The target is a bacterial four helix bundle protein, and the binder is an 87-residue helical minibinder.

Target sequence: MTKDDAAGSQVRSNVLLDKSFAFAVRIVRLSRYLREQRCEAELVRQLLRSGTAIGANAEEAAGGISKAEFSQKIGIAYKEARETSYWLRLLREVGSLEPAAYESLQADCDELCRISRAILNSTRENRRAAS

Starting binder: DDEDVDENDPEVRRYRRIAKAETAVMTDNALLITIGVATVELEDAAAEAEADGEGGSDESRERRRKTKLMQRALRSEAKKELARRQQ

Here is the predicted structure of the unmutated complex.
């Protein structure tokens, strides 16, 4: 019943932030597991950095005060999502990530990547309409 | 450009009213995020419908329908609000 109230409105307007934060939590938990399994420390470090950076940059974008800063931070989030996708694929290929976990994480990562790109597209369209 | 949505349907009008109220109080950045998120959500709903074909459950079809109506309304009202602010 609360879906249509102000709380529901707030949740929908923050979907990128919510999804990217949830993904970051998953990445942190995966990184801990991989360390326990003695996975290559540098791979784990790279995955952790890129996977948590998606949400960090999305947060900065949402709080940004200019359209240029907004676009820049969303662009970085996009690049970090693509890099994270690469690390997940590598971990799957070398046997460090179970197939079902890989598919689930990759789906989340792909979604963030696509959302970031769509936001960048809408930003470009809005600038053209403003001229 | 969604030809299968009846704009006179009370449910459709309700979603549009909600979306209008929500977008009216968003910052420009939030409006742009909303448009982008809605675009992806609509793409995903369409992909799920195609994958399910006619074999999907009534609940699955209704969920996709409601998602489509809400995200369509959000994207439309967010674009209108941005345009209004540029006047």
């Amino acid at each position: 019943m609360t879906k249509d109230d102000a709380a529901g409105s707030q949740v929908r307007s923050n979907v990128l932030l919510d999804k990217s934060f949830a993904f970051a939590v998953r990445i942190v938990r995966l990184s801990r597991y991989l360390r326990e399994q003695r996975c290559e420390a540098e791979l784990v470090r790279q995955l952790l950095r890129s996977g948590t950076a998606i949400g960090a940059n999305a947060e900065e974008a949402a709080g940004g005060i200019s359209k240029a800063e907004f676009s820049q931070k969303i662009g970085i989030a996009y690049k970090e999502a693509r890099e994270t996708s690469y690390w997940l694929r590598l971990l799957r290929e070398v046997g460090s990530l179970e197939p079902a976990a890989y598919e689930s994480l990759q789906a989340d990562c792909d979604e963030l990547c696509r959302i970031s790109r769509a936001i960048l597209n809408s930003t470009r369209e809005n600038r053209r309409a403003a001229s | 450009d969604d030809e299968d949505v009846d704009e006179n349907d009370p449910e459709v009008r309700r979603y549009r009213r909600i979306a209008k109220a929500e977008t009216a109080v968003m910052t420009d950045n939030a409006l742009l995020i909303t448009i982008g998120v809605a675009t992806v959500e609509l793409e995903d709903a369409a992909a799920e419908a195609e994958a399910d074909g006619e074999g999907g459950s009534d609940e699955s079809r209704e969920r996709r329908r409601k998602t489509k109506l809400m995200q369509r309304a959000l994207r439309s009202e967010a674009k209108k609000e941005l345009a209004r602010r540029q006047q």

The site is mostly helical. At the start, the binder's second helix lays Leu32, Ile33, Val37 and Val40 along a largely nonpolar strip that includes target Val15, Phe70, Ile115 and Ile119, while binder Glu43 and Asp44 form salt bridges with target Arg114. The binder's third helix reaches target Arg12, Asn126 and Ala130.

All structures and binding effects here are inferred by computation, not observed in experiments. Each step mutates the running best, initially the starting binder, and its mutations are carried forward only if predicted binding improves.

Q: How does Val37 to Tyr, in the binder's second helix, look for binding?

A: Poor; predicted binding deteriorates. Valine rests against target Val15, and tyrosine keeps that contact while also reaching Lys19 and Ile115. The added contacts do not explain the loss, though the ring may be too bulky to sit comfortably here.

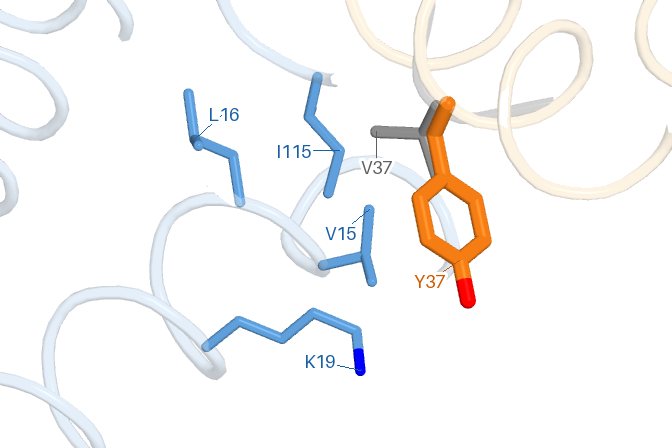
Binder Val37 to Tyr, with the old side chain gray, the new one orange, and target Val15, Leu16, Lys19 and Ile115 blue. Dashes in these pictures mark polar contacts in a single prediction; only those that persist from model to model count as bonds in the text.

Q: Is the Val40 to Met variant an improvement over the running best for binding the target?

A: No, it's predicted to be a large step backward. Both side chains lie against target Arg114 and Ile115, but binder Glu43 loses its salt bridge to that arginine, and binder Leu32 its backbone hydrogen bond to target Ser122. The longer methionine probably shifts the second helix.

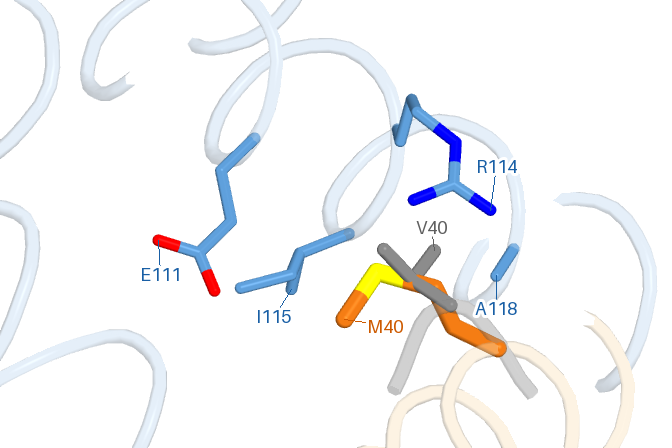
Binder Val40 to Met, beside target Glu111, Arg114, Ile115 and Ala118.

Q: Is binding better after Asp28 to Gln, in the second helix, or not?

A: Not better; it is modelled as about unchanged. Aspartate only grazes target Lys67, and glutamine brushes Lys67 and Asn126 just as lightly, so neither seems to contribute much in this design.

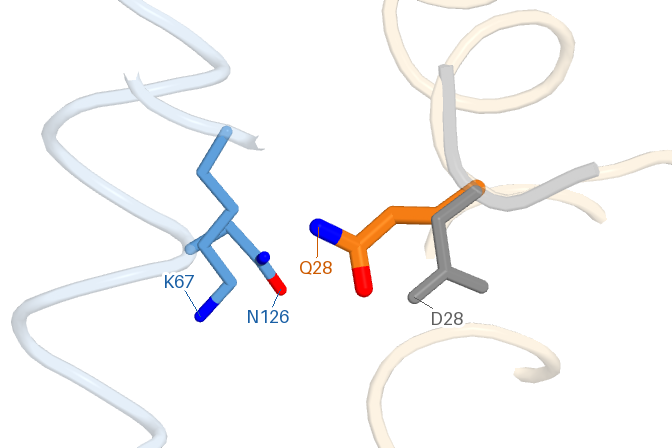
Binder Asp28 to Gln, near target Lys67 and Asn126.

Q: How does Gln86 to Met, at the end of the third helix, look for binding?

A: Unremarkable, with predicted binding about the same. Methionine keeps the contact with target Ala130 but gives up the hydrogen bond to Asn126. That bond may be worth little at the rim, where water can compete for it.

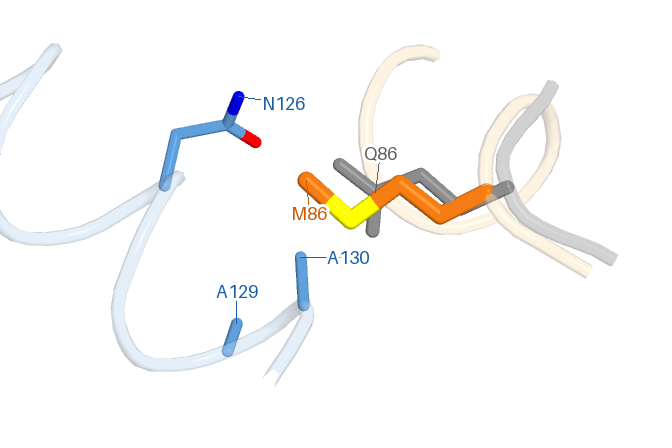
Binder Gln86 to Met, with target Asn126, Ala129 and Ala130.

Q: Is the variant combining Val37 to Tyr, Lys66 to Arg and Ser76 to Val an improvement over the running best?

A: No, computed binding slips backward. Tyrosine again extends beyond target Val15 to Lys19 and Ile115. Binder positions 66 and 76, in the third helix, make no lasting target contact before or after, so the tyrosine, already unfavorable alone, is the likely cause.

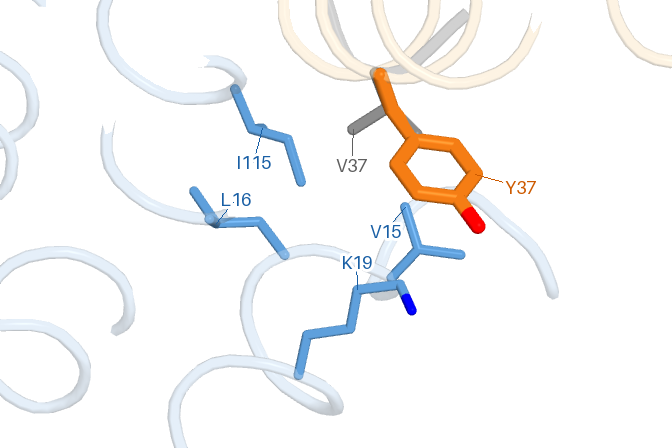
Binder Val37 to Tyr, among target Val15, Leu16, Lys19 and Ile115.

Q: Is binding better after Asp44 to Leu, in the second helix, or not?

A: It is not; the prediction is worse. Aspartate sits near the like-charged target Glu111 but also pairs with target Arg114. Leucine leans on Glu111 and removes repulsion and salt bridge together, which suggests that the attraction outweighs the repulsion.

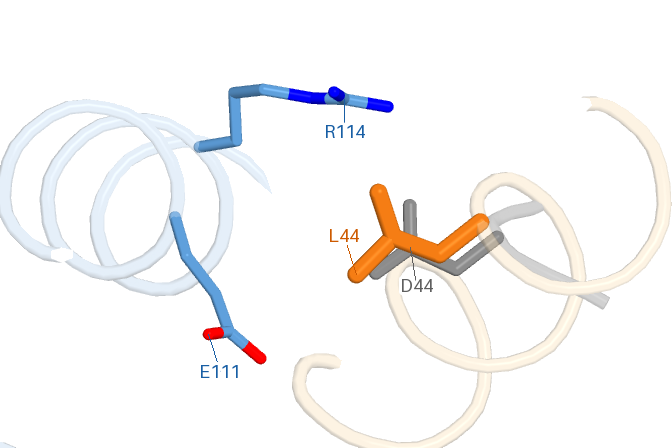
Binder Asp44 to Leu, next to target Glu111 and Arg114.

Q: How does Leu32 to Phe, in the second helix, look for binding?

A: Promising: predicted binding improves, and this becomes the running best. Phenylalanine meets the same target residues as leucine (Phe70, Ser122, Thr123 and Asn126), although the backbone hydrogen bond to Ser122 goes. Its broad ring may cover this patch better and suit the aromatic neighbor. Binder Ile33 also gains contact with target Leu16, and binder Thr39 with target Ala118.

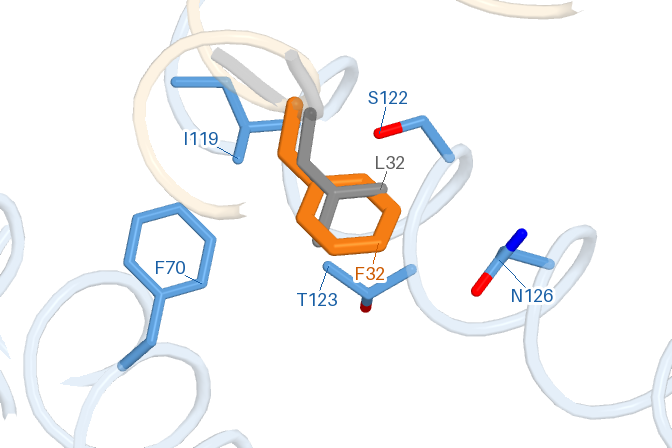
Binder Leu32 to Phe, with target Phe70, Ile119, Ser122, Thr123 and Asn126.

Q: Is the variant with Phe32 to Asn, Val37 to Tyr and Leu82 to Ile an improvement over the running best?

A: No, predicted binding falls a long way. Binder Asn32 keeps target Phe70 and hydrogen-bonds to Asn126, but no longer covers Ser122 and Thr123. Binder Tyr37 adds target Lys19. On the third helix, Ile82 presses closer to target Asn126, which loses its hydrogen bond with binder Gln86. Losing the ring plausibly hurts, but its share cannot be separated out.

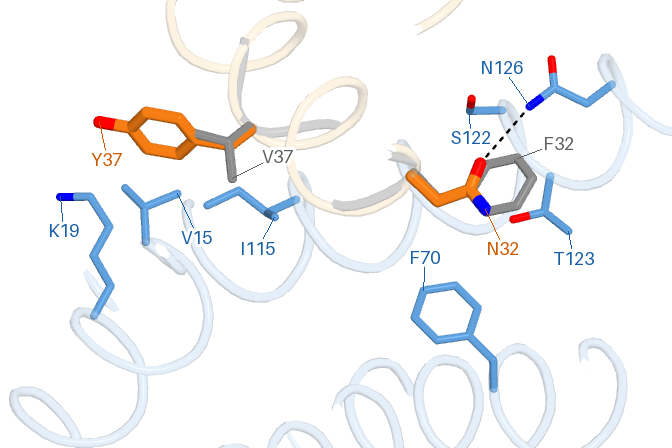
Binder Phe32 to Asn and Val37 to Tyr, with target Val15, Lys19, Phe70, Ile115 and Asn126 among those drawn.

Q: Is binding better after Glu22 to Ala, Phe32 to Asn and Ile35 to Leu, or not?

A: No, it's modelled as far worse. In the binder's first helix, Ala22 trades a salt bridge with target Arg12 for contact with Val11. Binder Asn32 hydrogen-bonds to target Ser122 and Asn126, while binder Leu35 only skims the serine that isoleucine lay against. The new polar bonds apparently cannot repay the combined losses.

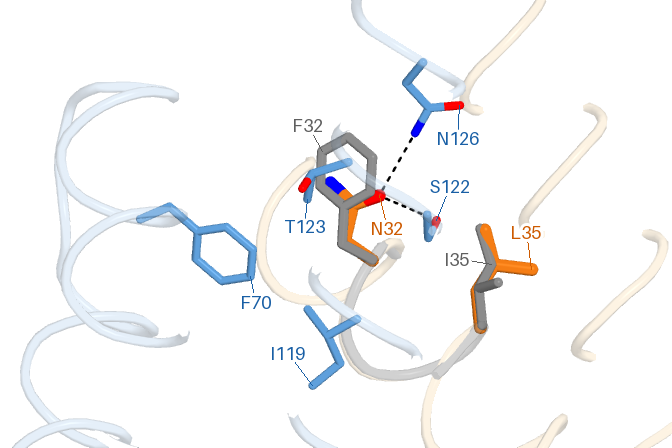
Binder Phe32 to Asn and Ile35 to Leu, near target Phe70, Ile119, Ser122, Thr123 and Asn126.

Q: How does Val40 to Ala look for binding?

A: Very poor; computed binding deteriorates sharply. Alanine still touches target Arg114 and Ile115 but offers less nonpolar surface, and binder Ile33 loses target Leu16. Since the larger methionine also fares badly, this spot seems to need valine's size and shape.

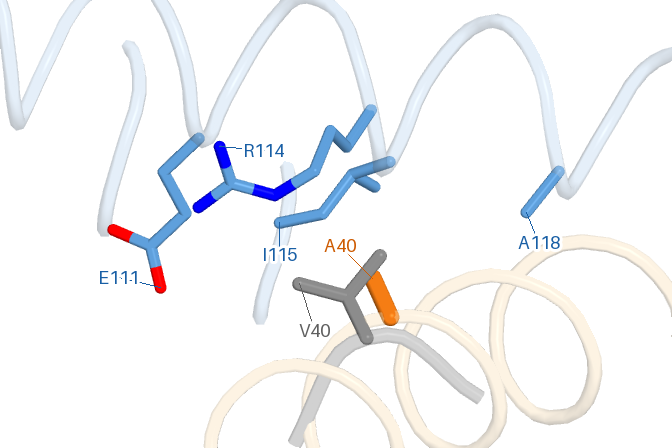
Binder Val40 to Ala, beside target Glu111, Arg114, Ile115 and Ala118.

Q: Is the Phe32 to Tyr variant an improvement over the running best?

A: No, it's predicted to be on par, so phenylalanine stays. Tyrosine keeps target Phe70, Ser122 and Thr123, swaps Asn126 for Lys67, and restores the backbone hydrogen bond to Ser122. The shared ring seems to matter more than the hydroxyl.

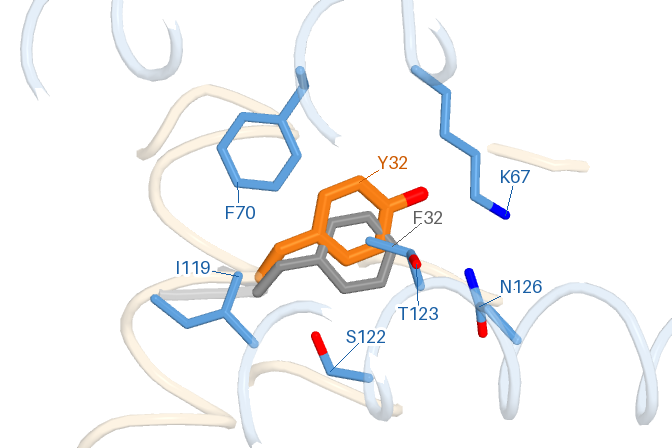
Binder Phe32 to Tyr, with target Lys67, Phe70, Ile119, Ser122, Thr123 and Asn126.

Q: Is binding better after Phe32 to Ile, or not?

A: No, it's expected to be much worse. Isoleucine holds target Phe70 and Thr123 but loses Ser122 and Asn126, and binder Gln86 loses a hydrogen bond to that asparagine. Being nonpolar is apparently not enough: a side chain branched near the backbone covers less of this patch than leucine or a ring.

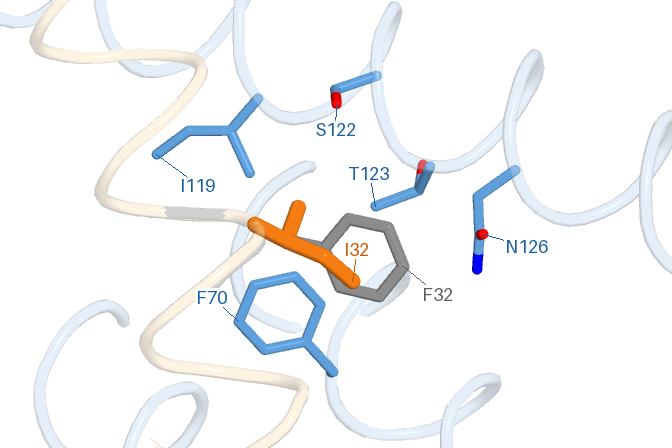
Binder Phe32 to Ile, with target Phe70, Ile119, Ser122, Thr123 and Asn126.

Q: How do Met26 to Phe, Ile33 to Arg and Leu82 to Gln look together?

A: Very poor; predicted binding drops steeply. The variant cannot be placed reliably on the target, so its contacts are unknown. Beforehand, binder Met26, in a loop, grazes target Arg12, and binder Leu82 grazes target Asn126, whereas binder Ile33 nestles among target Asn14, Leu16, Phe70 and Ile119. A charge in that mostly nonpolar hollow is a plausible cause, but is not tested alone.

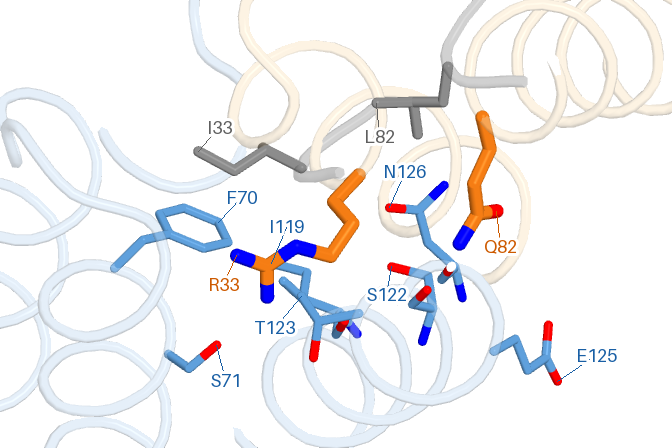
Binder Ile33 to Arg and Leu82 to Gln, overlaid on the earlier design's pose, with target residues including Phe70, Ile119 and Asn126.

Q: Is the variant with Thr34 to Val, Met70 to Glu and Gln86 to Asn an improvement over the running best?

A: Yes, a predicted improvement, and all three mutations carry forward. Binder Thr34 has no stable target contact, but valine there meets target Arg12 and Ser13. In the binder's third helix, Glu70 turns a glancing contact with that arginine into a salt bridge. Binder Asn86 still touches target Ala130 and hydrogen-bonds to Asn126, though no longer to its backbone. The gain may come from engaging the arginine, but no mutation is isolated.

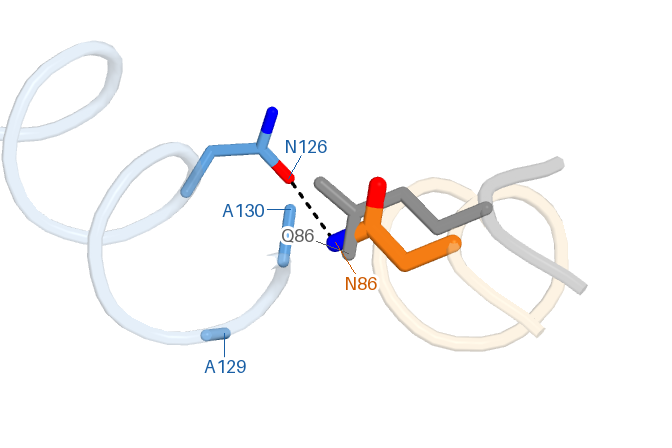
Binder Gln86 to Asn, with target Asn126, Ala129 and Ala130.

Q: Is binding better after Val37 to Tyr in this new background, or not?

A: It is not; computed binding is worse. Tyrosine adds target Lys19 to valine's partners, Val15 and Ile115, but binder Ile33, Val34 and Thr39 lose target Ser13, Arg12 and Ala118, respectively. The ring may be nudging its neighbors off the surface.

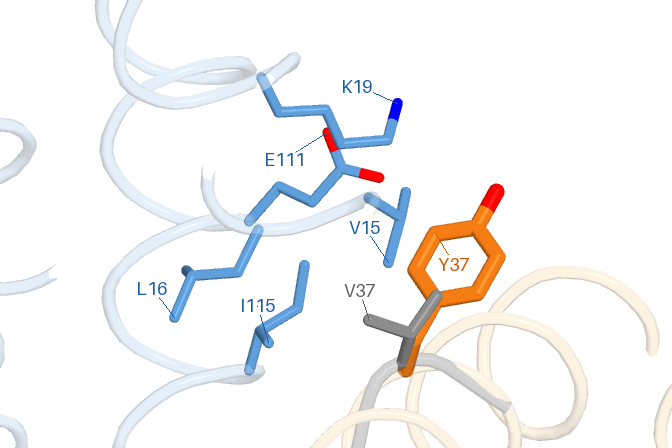
Binder Val37 to Tyr, among target Val15, Leu16, Lys19, Glu111 and Ile115.

Q: How do Asp28 to Tyr, Glu43 to Asp and Leu74 to Gly look for binding?

A: Poor; modelled binding weakens. Binder Asp28 by now forms a salt bridge with target Lys67, which tyrosine replaces with simple contact and a hydrogen bond to target Asn126. The shorter binder Asp43 no longer reaches target Arg114. Glycine removes a third-helix contact with target Arg12, which also loses its salt bridges to binder Glu22 and Glu70. The lost charge pairs probably contribute, and glycine may loosen the helix.

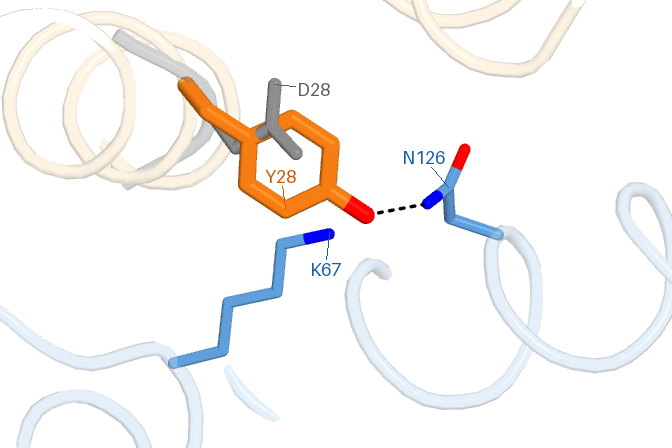
Binder Asp28 to Tyr, near target Lys67 and Asn126.

Q: Is the Leu82 to Ala variant an improvement over the running best?

A: No, it's a major predicted setback. Leucine only brushes target Asn126 and alanine makes no regular contact, which hardly explains so large a drop. Elsewhere, binder Ile35 loses target Ser122, and binder Glu22 moves from target Arg12 to Ile65. Leucine may therefore help hold the binder's helices in position.

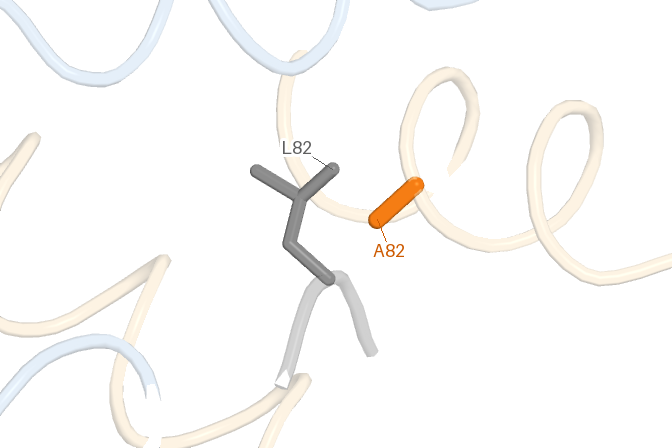
Binder Leu82 to Ala, with the old binder overlaid on the new pose and no target residue near enough to draw.

The overall best design carries Leu32 to Phe, Thr34 to Val, Met70 to Glu and Gln86 to Asn. It is predicted to bind far better than the start, with a confidently modelled interface.

Final binder: DDEDVDENDPEVRRYRRIAKAETAVMTDNALFIVIGVATVELEDAAAEAEADGEGGSDESRERRRKTKLEQRALRSEAKKELARRNQ

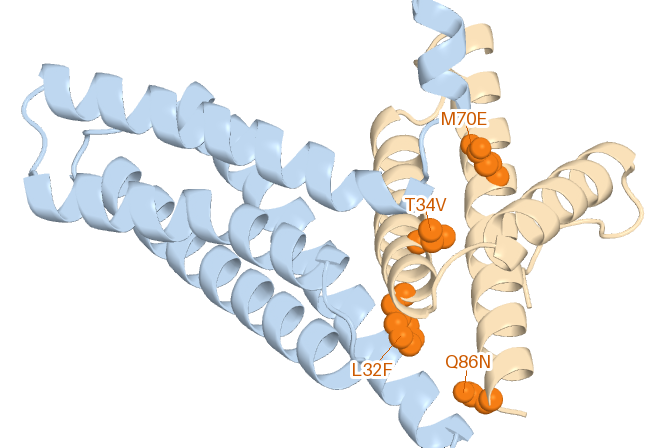
The final complex, with the target pale blue, the binder pale orange, and side chains that differ from the start as orange spheres.

The predictions favor a closely fitted nonpolar face on the binder's second helix. That means an aromatic ring at position 32 over target Phe70, Ser122 and Thr123, isoleucine at 33 against target Phe70 and Ile119, and compact valines at 37 and 40 around target Ile115. At the edges they favor acidic side chains, with binder Glu43 and Asp44 facing target Arg114. Binder Glu22, Val34, Glu70 and Leu74 around target Arg12 also look useful, although the evidence for them, as for positions 33 and 43, comes from combined mutations.

The same predictions argue against tyrosine at binder position 37, methionine or alanine at 40, isoleucine and probably asparagine at 32, and probably a charge at 33. They also discourage giving up the arginine salt bridges or trimming binder Leu82, which appears to matter despite its slight contact with the target.